# Designing a minibinder for RNA polymerase subunit sigma-24

How can a small helical protein cover oily side chains while satisfying the charged groups, amides and exposed backbone around them? That is the problem posed by this largely helical site on RNA polymerase subunit sigma-24 from Chitinophagaceae.

Target sequence: MIAAAEDIQTLVAGCRQNDRKAQERLYRQYYHALGAICMRYTKNEQDAIELLNDGFLKIFKNIHQYDPAKGALYTWMNKIITNCCIDFLRKQQEVYFSPVEEHSEEVHLDNRALQLMDAQELLLLVRQLPPATQLVFNLHVIEGYPHKEIAEMLNMREGTSKWHVNEARKQLQKKLQVLAAAS

Starting binder, 67 residues: MLRERILEKIEKLPPKEREFLLRFFEIYFESELKYYKELGVSDDTFAEIFLAEGKVYYRIEKLLIEN

Predicted starting complex, target first:
């Protein structure tokens, strides 16, 4: 039960051998963090949970491909989960761009330096972006995908992906100026 | 040891990212650690997630500050 670093290596080794106890431990260790990713790409918790579980099935199927020399396990799993979310959005072909209906009920936050950012407040502002701009922001800024890859994933031009990130920057800067003026 | 291991990783980052991640650590380490410990997450797993989250916020700040 000890050995923090060995714990990850032990989990991976067990998952590579299809050991169900190792798979359960991996699921429990990463469930909340990976679930938060799914929440960013879905309208509701039910869809997020479904994607998360599908994502874990793919993680277990492909764990042999994970290479510790290339990066952390969480980073590798994050990419698998994000791809599952994108595939889900493609199959829906619906308005996954529908904004959350919630109105900002309480906006008087303590004054904080914008450089130190209230991260939760900032992410709420991201959800106010136009849906396509929000999606590209999530993929590029949050997840770190290069514009070329996003263009392929979303079937758009690379320049369009760059445009969306710039648009997100402009709109977020404007929203932050309003918040700073109100403090 | 967990605190020291995370700080050692942050110290190896490029100067601007390191400065940001040190502030991120000061603000969020204790609350995030408490949250993940209540969920049963190991120290090693927490360290991976915490560092990844800090880098996300750095990329957001970098986007918003640069021209």
């Amino acid at each position: 039960m000890i050995a923090a670093a060995e714990d990850i290596q032990t989990l991976v080794a067990g998952c590579r051998q299809n050991d169900r106890k190792a798979q359960e431990r991996l699921y429990r260790q990463y469930y909340h963090a990976l679930g938060a990713i799914c929440m960013r790409y879905t309208k509701n918790e039910q869809d997020a949970i479904e994607l998360l579980n599908d994502g874990f099935l793919k993680i277990f199927k492909n764990i042999h491909q994970y290479d510790p020399a290339k990066g952390a396990l969480y980073t590798w799993m994050n990419k698998i989960i994000t791809n599952c979310c994108i595939d889900f959005l493609r199959k829906q072909q619906e308005v996954y761009f529908s904004p959350v209906e919630e109105h900002s009920e309480e906006v008087h936050l303590d004054n904080r330096a914008l450089q130190l950012m209230d991260a939760q407040e900032l992410l709420l502002l991201v959800r106010q972006l136009p849906p396509a701009t929000q999606l590209v922001f999530n993929l590029h800024v949050i997840e770190g995908y290069p514009h070329k890859e996003i263009a392929e994933m979303l079937n758009m031009r690379e320049g369009t992906s760059k445009w969306h990130v710039n648009e997100a920057r402009k709109q977020l800067q404007k929203k932050l100026q309003v918040l700073a003026a109100a403090s | 040891m967990l605190r020291e291991r995370i700080l050692e990783k942050i110290e190896k980052l490029p100067p601007k990212e390191r400065e940001f991640l040190l502030r991120f650590f000061e603000i969020y380490f204790e609350s995030e650690l408490k949250y993940y410990k209540e969920l049963g997450v190991s120290d090693d797993t927490f360290a991976e997630i915490f560092l990844a989250e800090g880098k996300v916020y750095y990329r957001i700040e970098k986007l918003l500050i640069e021209n």

Every structure and outcome here comes from computer prediction rather than measurement. Each round mutates the incumbent, the best binder so far, and a mutation is carried forward only where stated.

## Round 1: p.Arg59Ile

Problem. Binder Arg59, in helix 3, hydrogen-bonds to the backbone of target Val141 and Ile142. What does isoleucine do here?

Solution. Predicted binding is reduced. Ile59 rests against Val141, but its hydrocarbon side chain cannot donate hydrogen bonds, which probably explains the loss.

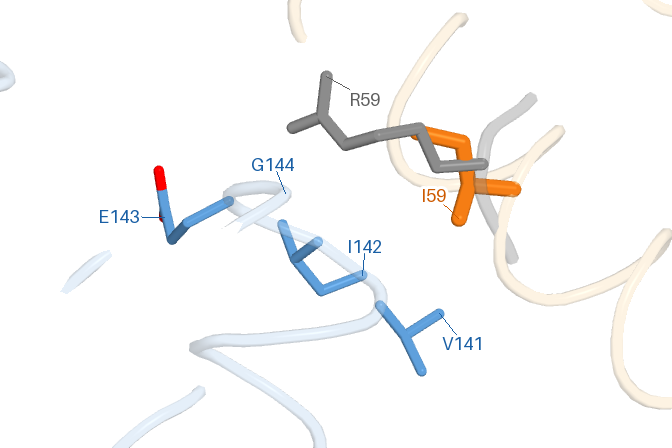
p.Arg59Ile, with the old side chain gray, the new one orange, and target Val141, Ile142, Glu143 and Gly144 blue. The close-ups each come from a single predicted structure, whose polar contacts are dashed; some don't hold up in repeat predictions, and the text doesn't count them.

## Round 2: p.Tyr36Ala

Problem. Binder Tyr36, in helix 2, grazes target Ala33. What follows from removing its ring?

Solution. Computed binding stays about the same. Ala36 makes no lasting contact, suggesting that the ring contributes little in this design.

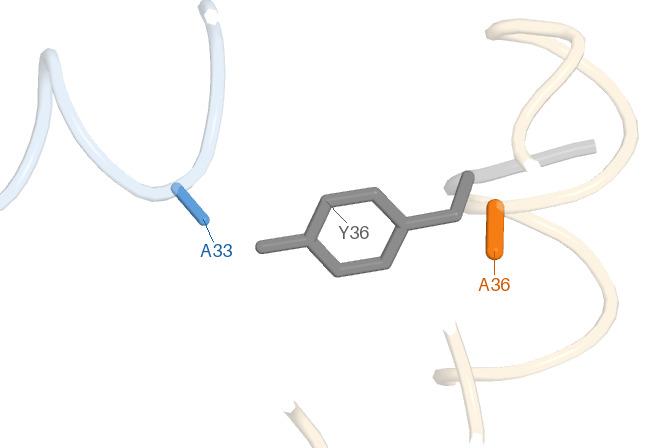
p.Tyr36Ala beside target Ala33.

## Round 3: p.Leu39Lys

Problem. Binder Leu39, in helix 2, lies against target His32. How does a charged lysine compare?

Solution. Predicted binding is essentially unchanged. The His32 contact disappears, so it seems dispensable.

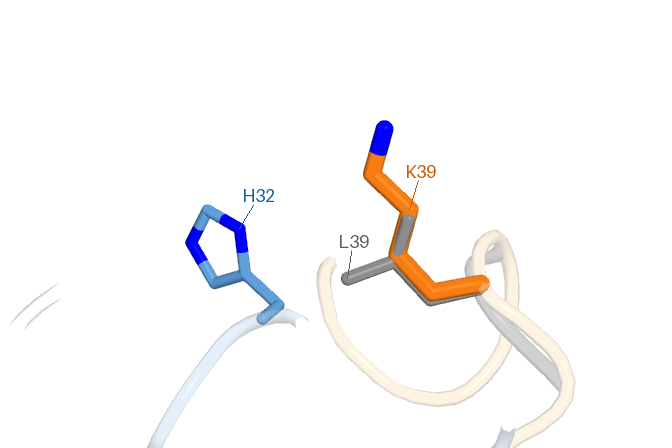
p.Leu39Lys beside target His32.

## Round 4: p.Leu39Phe

Problem. What if the same leucine, touching target His32, becomes aromatic?

Solution. Again, computed binding holds level. Phe39 keeps the contact, but a ring apparently offers no advantage at this tolerant position.

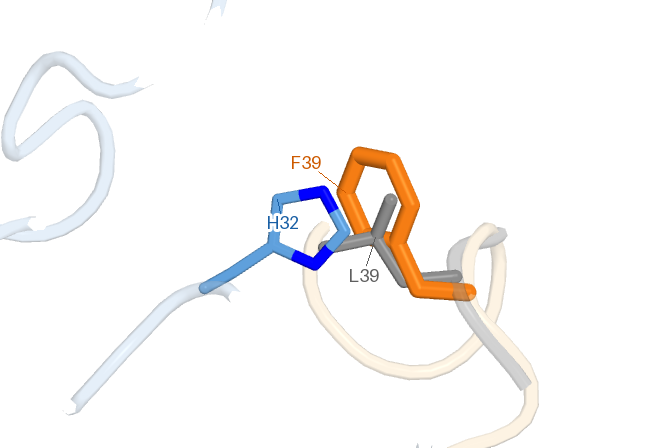
p.Leu39Phe beside target His32.

## Round 5: p.Leu63Phe

Problem. Binder Leu63, in helix 3, sits among target Phe137, Val165 and Arg169. How does phenylalanine fare?

Solution. It is predicted to strengthen binding and joins the incumbent. Phe63 retains those neighbours, reaches target Val141 and hydrogen-bonds through its backbone to Arg169. The larger ring probably fills this mostly hydrophobic patch better, although contacts also change elsewhere.

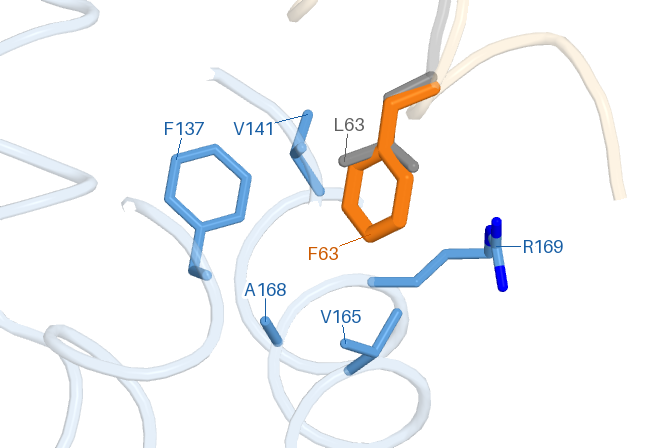
p.Leu63Phe among target Phe137, Val141, Val165, Ala168 and Arg169.

## Round 6: p.Thr45Val

Problem. Binder Thr45, in helix 3, touches and hydrogen-bonds to target Tyr30. What happens when a methyl replaces its hydroxyl?

Solution. Little change in affinity is expected. Val45 loses the hydrogen bond but contacts target Ile8, Gln29 and Tyr30, so added packing may compensate.

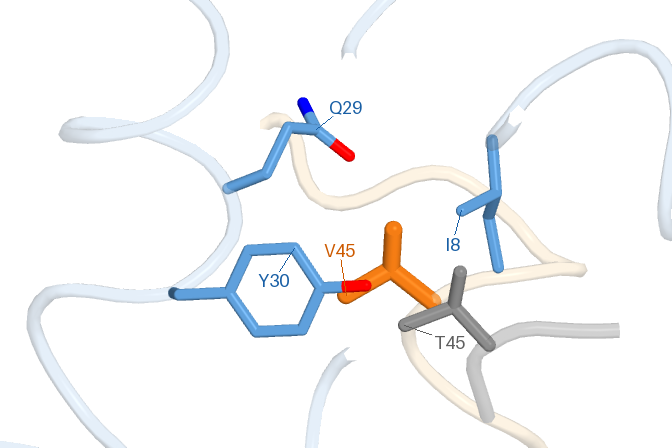
p.Thr45Val with target Ile8, Gln29 and Tyr30.

## Round 7: p.Arg23Ala

Problem. Binder Arg23, in helix 2, leans on target Gln115. Does trimming it to alanine matter?

Solution. Predicted binding is about the same. Ala23 has no steady partner, implying that the Gln115 contact adds little.

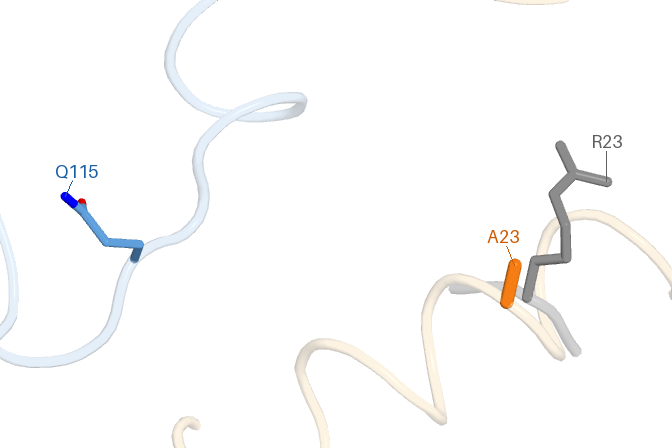
p.Arg23Ala beside target Gln115.

## Round 8: p.Ile27Lys

Problem. Binder Ile27, in helix 2, has no consistent contact with the target. What effect does lysine have?

Solution. Computed binding goes up, and the incumbent now carries Lys27 alongside Phe63. The lysine only brushes target Leu116, Met117 and Asp118. Attraction to the aspartate may help, but such faint contacts do not establish a cause.

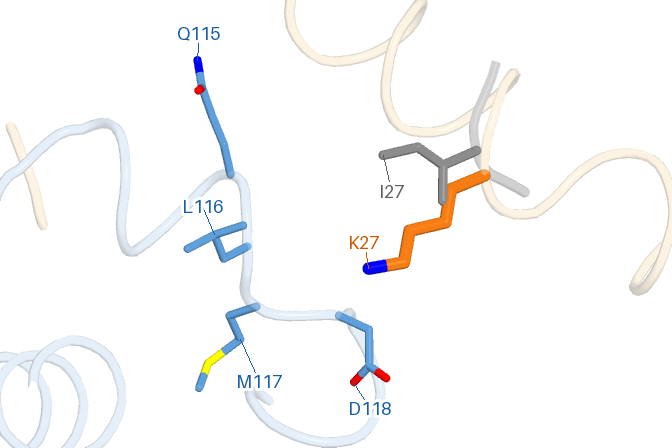
p.Ile27Lys near target Gln115, Leu116, Met117 and Asp118.

## Round 9: p.Tyr57His

Problem. Binder Tyr57, in helix 3, rests on target Ala119. How does histidine's smaller ring compare?

Solution. The swap leaves predicted binding roughly unchanged. His57 still meets Ala119, so either ring seems adequate to cover its methyl group.

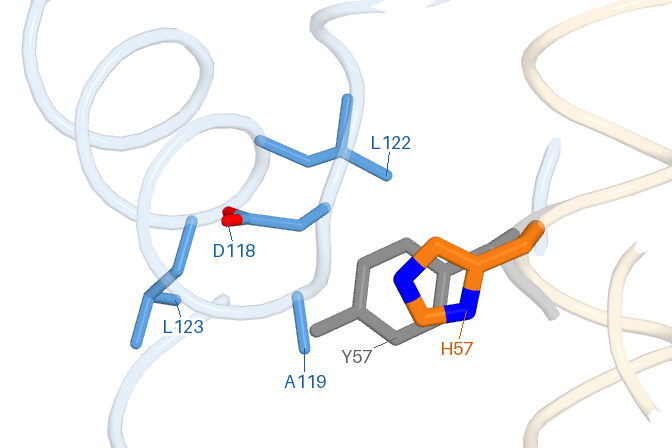
p.Tyr57His with target Asp118, Ala119, Leu122 and Leu123.

## Round 10: p.Glu61Asp

Problem. Binder Glu61, in helix 3, lies against target Leu114. What comes of shortening it while keeping the charge?

Solution. The mutation is expected to reduce affinity. Asp61 scarcely reaches Leu114, and distant contacts rearrange. Glutamate's extra methylene may help it fit against the leucine.

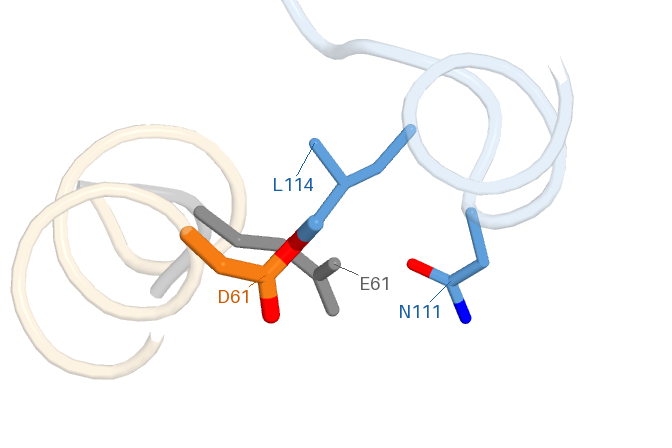
p.Glu61Asp near target Asn111 and Leu114.

## Round 11: p.Glu48Ala

Problem. In the incumbent, Glu48 of helix 3 touches Ala72 in a target loop. How does alanine perform?

Solution. Computed binding goes down. Ala48 loses that contact and merely skims target Tyr74, so it is probably too short to bridge the gap. Losing the charge may also matter.

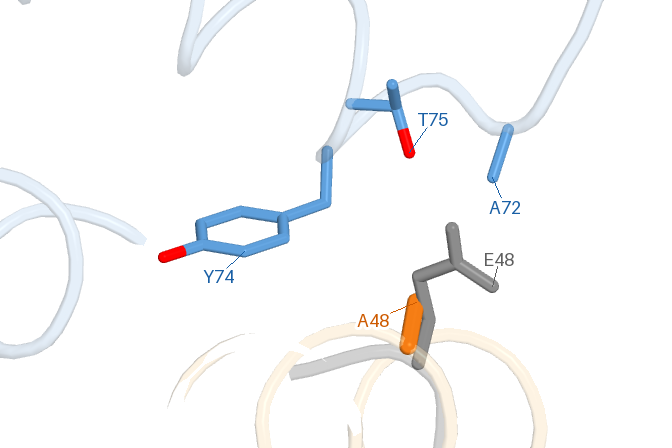
p.Glu48Ala with target Ala72, Tyr74 and Thr75.

## Round 12: p.Val56Ala

Problem. Binder Val56, in helix 3, contacts target Arg40 and Ile142. What happens without its two methyl branches?

Solution. Their removal is predicted to weaken binding. Ala56 loses Arg40 and hardly meets Ile142, likely leaving nonpolar surface poorly covered.

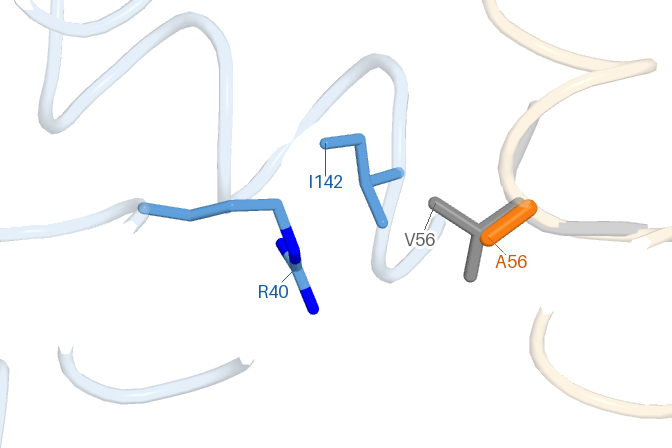
p.Val56Ala with target Arg40 and Ile142.

## Round 13: p.Ile65Ala

Problem. Binder Ile65, near the end of helix 3, touches target Leu114. What does alanine change?

Solution. Computed binding barely moves. The contact vanishes, perhaps at little cost because binder Glu61 and Leu64 also cover Leu114.

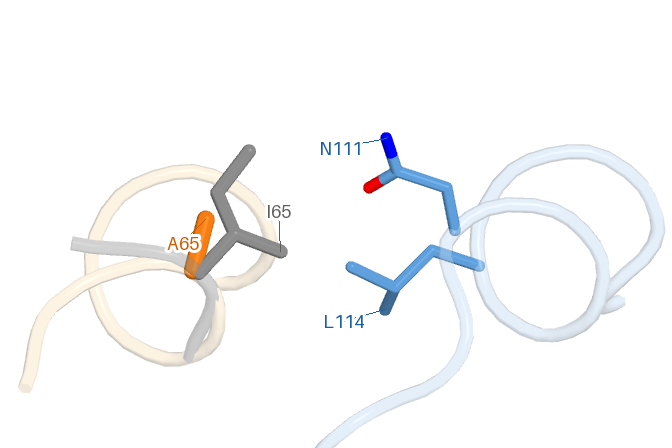
p.Ile65Ala near target Asn111 and Leu114.

## Round 14: p.Val41Met

Problem. Binder Val41, in the loop between helices 2 and 3, sits against target Gln29. How does the longer methionine fare?

Solution. Predicted binding is reduced. Met41 still touches Gln29, but binder Tyr36 parts from target His32 and Ala33, and binder Thr45 loses its hydrogen bond to target Tyr30. The extra bulk may unsettle the loop's surroundings.

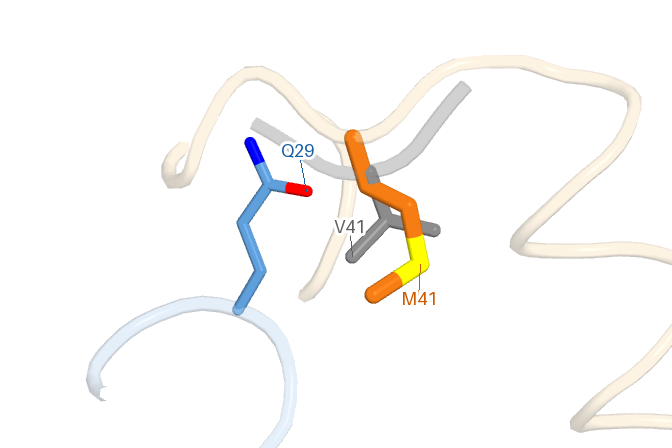
p.Val41Met beside target Gln29.

## Round 15: p.Leu64Tyr

Problem. Binder Leu64, in helix 3, nestles against target Leu114 and Leu172, and its backbone hydrogen-bonds to target Gln173. What does tyrosine do?

Solution. It is predicted to diminish binding. Tyr64 contacts target Leu114, Met117 and Leu122 and hydrogen-bonds to the Met117 backbone, but loses Leu172 and Gln173. The binder shifts on the target, suggesting that the ring does not fit leucine's space.

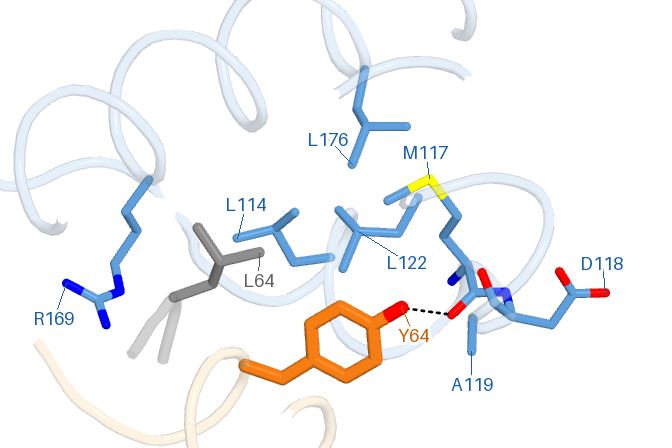
p.Leu64Tyr among target Leu114, Met117, Leu122, Arg169 and Leu176.

## Round 16: p.Tyr57Thr

Problem. Binder Tyr57 covers target Ala119 from helix 3. What results from substituting threonine?

Solution. Computed binding goes down. Thr57 only grazes target Ala119 and Leu122, and binder Val56 loses target Arg40. Since histidine is tolerated, this position probably needs a ring's reach more than a hydroxyl.

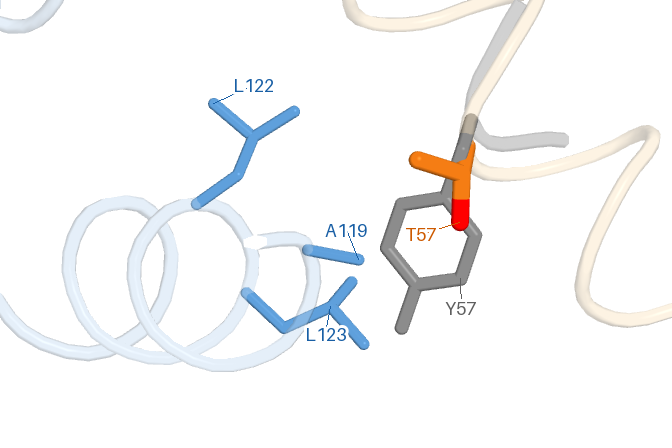
p.Tyr57Thr with target Ala119, Leu122 and Leu123.

## Round 17: p.Glu61Leu

Problem. Binder Glu61 meets target Leu114 from helix 3. How does a hydrophobic replacement compare?

Solution. Leucine is expected to reduce affinity. It keeps the Leu114 contact, while binder Val56 loses target Arg40, as it does with Asp61. Glutamate's length and charge may both matter, though the local contacts leave this unexplained.

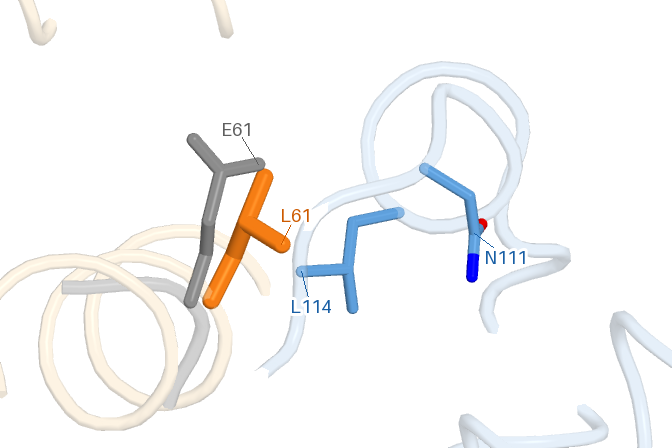
p.Glu61Leu near target Asn111 and Leu114.

## The best design

The final incumbent is p.Leu63Phe + p.Ile27Lys, and its predicted binding is greatly improved over the start. Its interface is modelled with confidence.

Final sequence: MLRERILEKIEKLPPKEREFLLRFFEKYFESELKYYKELGVSDDTFAEIFLAEGKVYYRIEKFLIEN

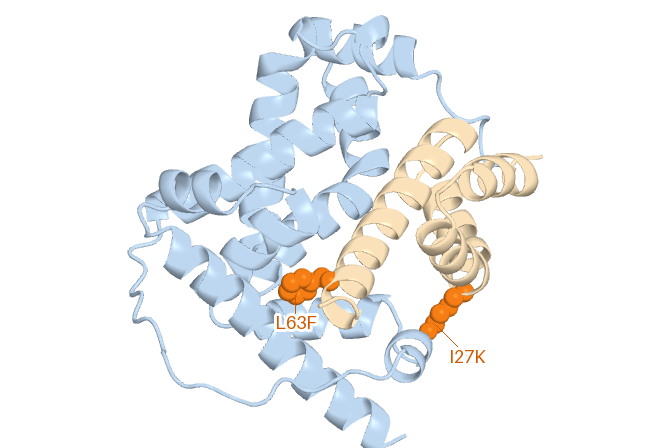
The final complex, with the target pale blue, the binder pale orange, and binder Lys27 and Phe63 as orange spheres.

## What this target wants

The predictions favor an interface carried mainly by binder helix 3. Its hydrophobic core places an aromatic Phe63 against target Phe137, Val141 and Val165, a branched Val56 against target Arg40 and Ile142, and an aliphatic Leu64 against target Leu114 and Leu172. Binder Ile49 and Ile60 also make nonpolar contacts but are untested.

Around this core, the favored binder has Arg59 to hydrogen-bond with the target backbone, glutamates at 48 and 61, a ring at 57, a compact Val41 in the loop, and Lys27 near target Asp118. Binder positions 23, 36, 39, 45 and 65 tolerate the replacements tried.

The predictions argue against shortening binder residues 48, 56 or 61, removing the ring at 57, enlarging 41 or 64, or exchanging the charged side chains at 59 and 61 for hydrocarbons simply because their target neighbours are oily.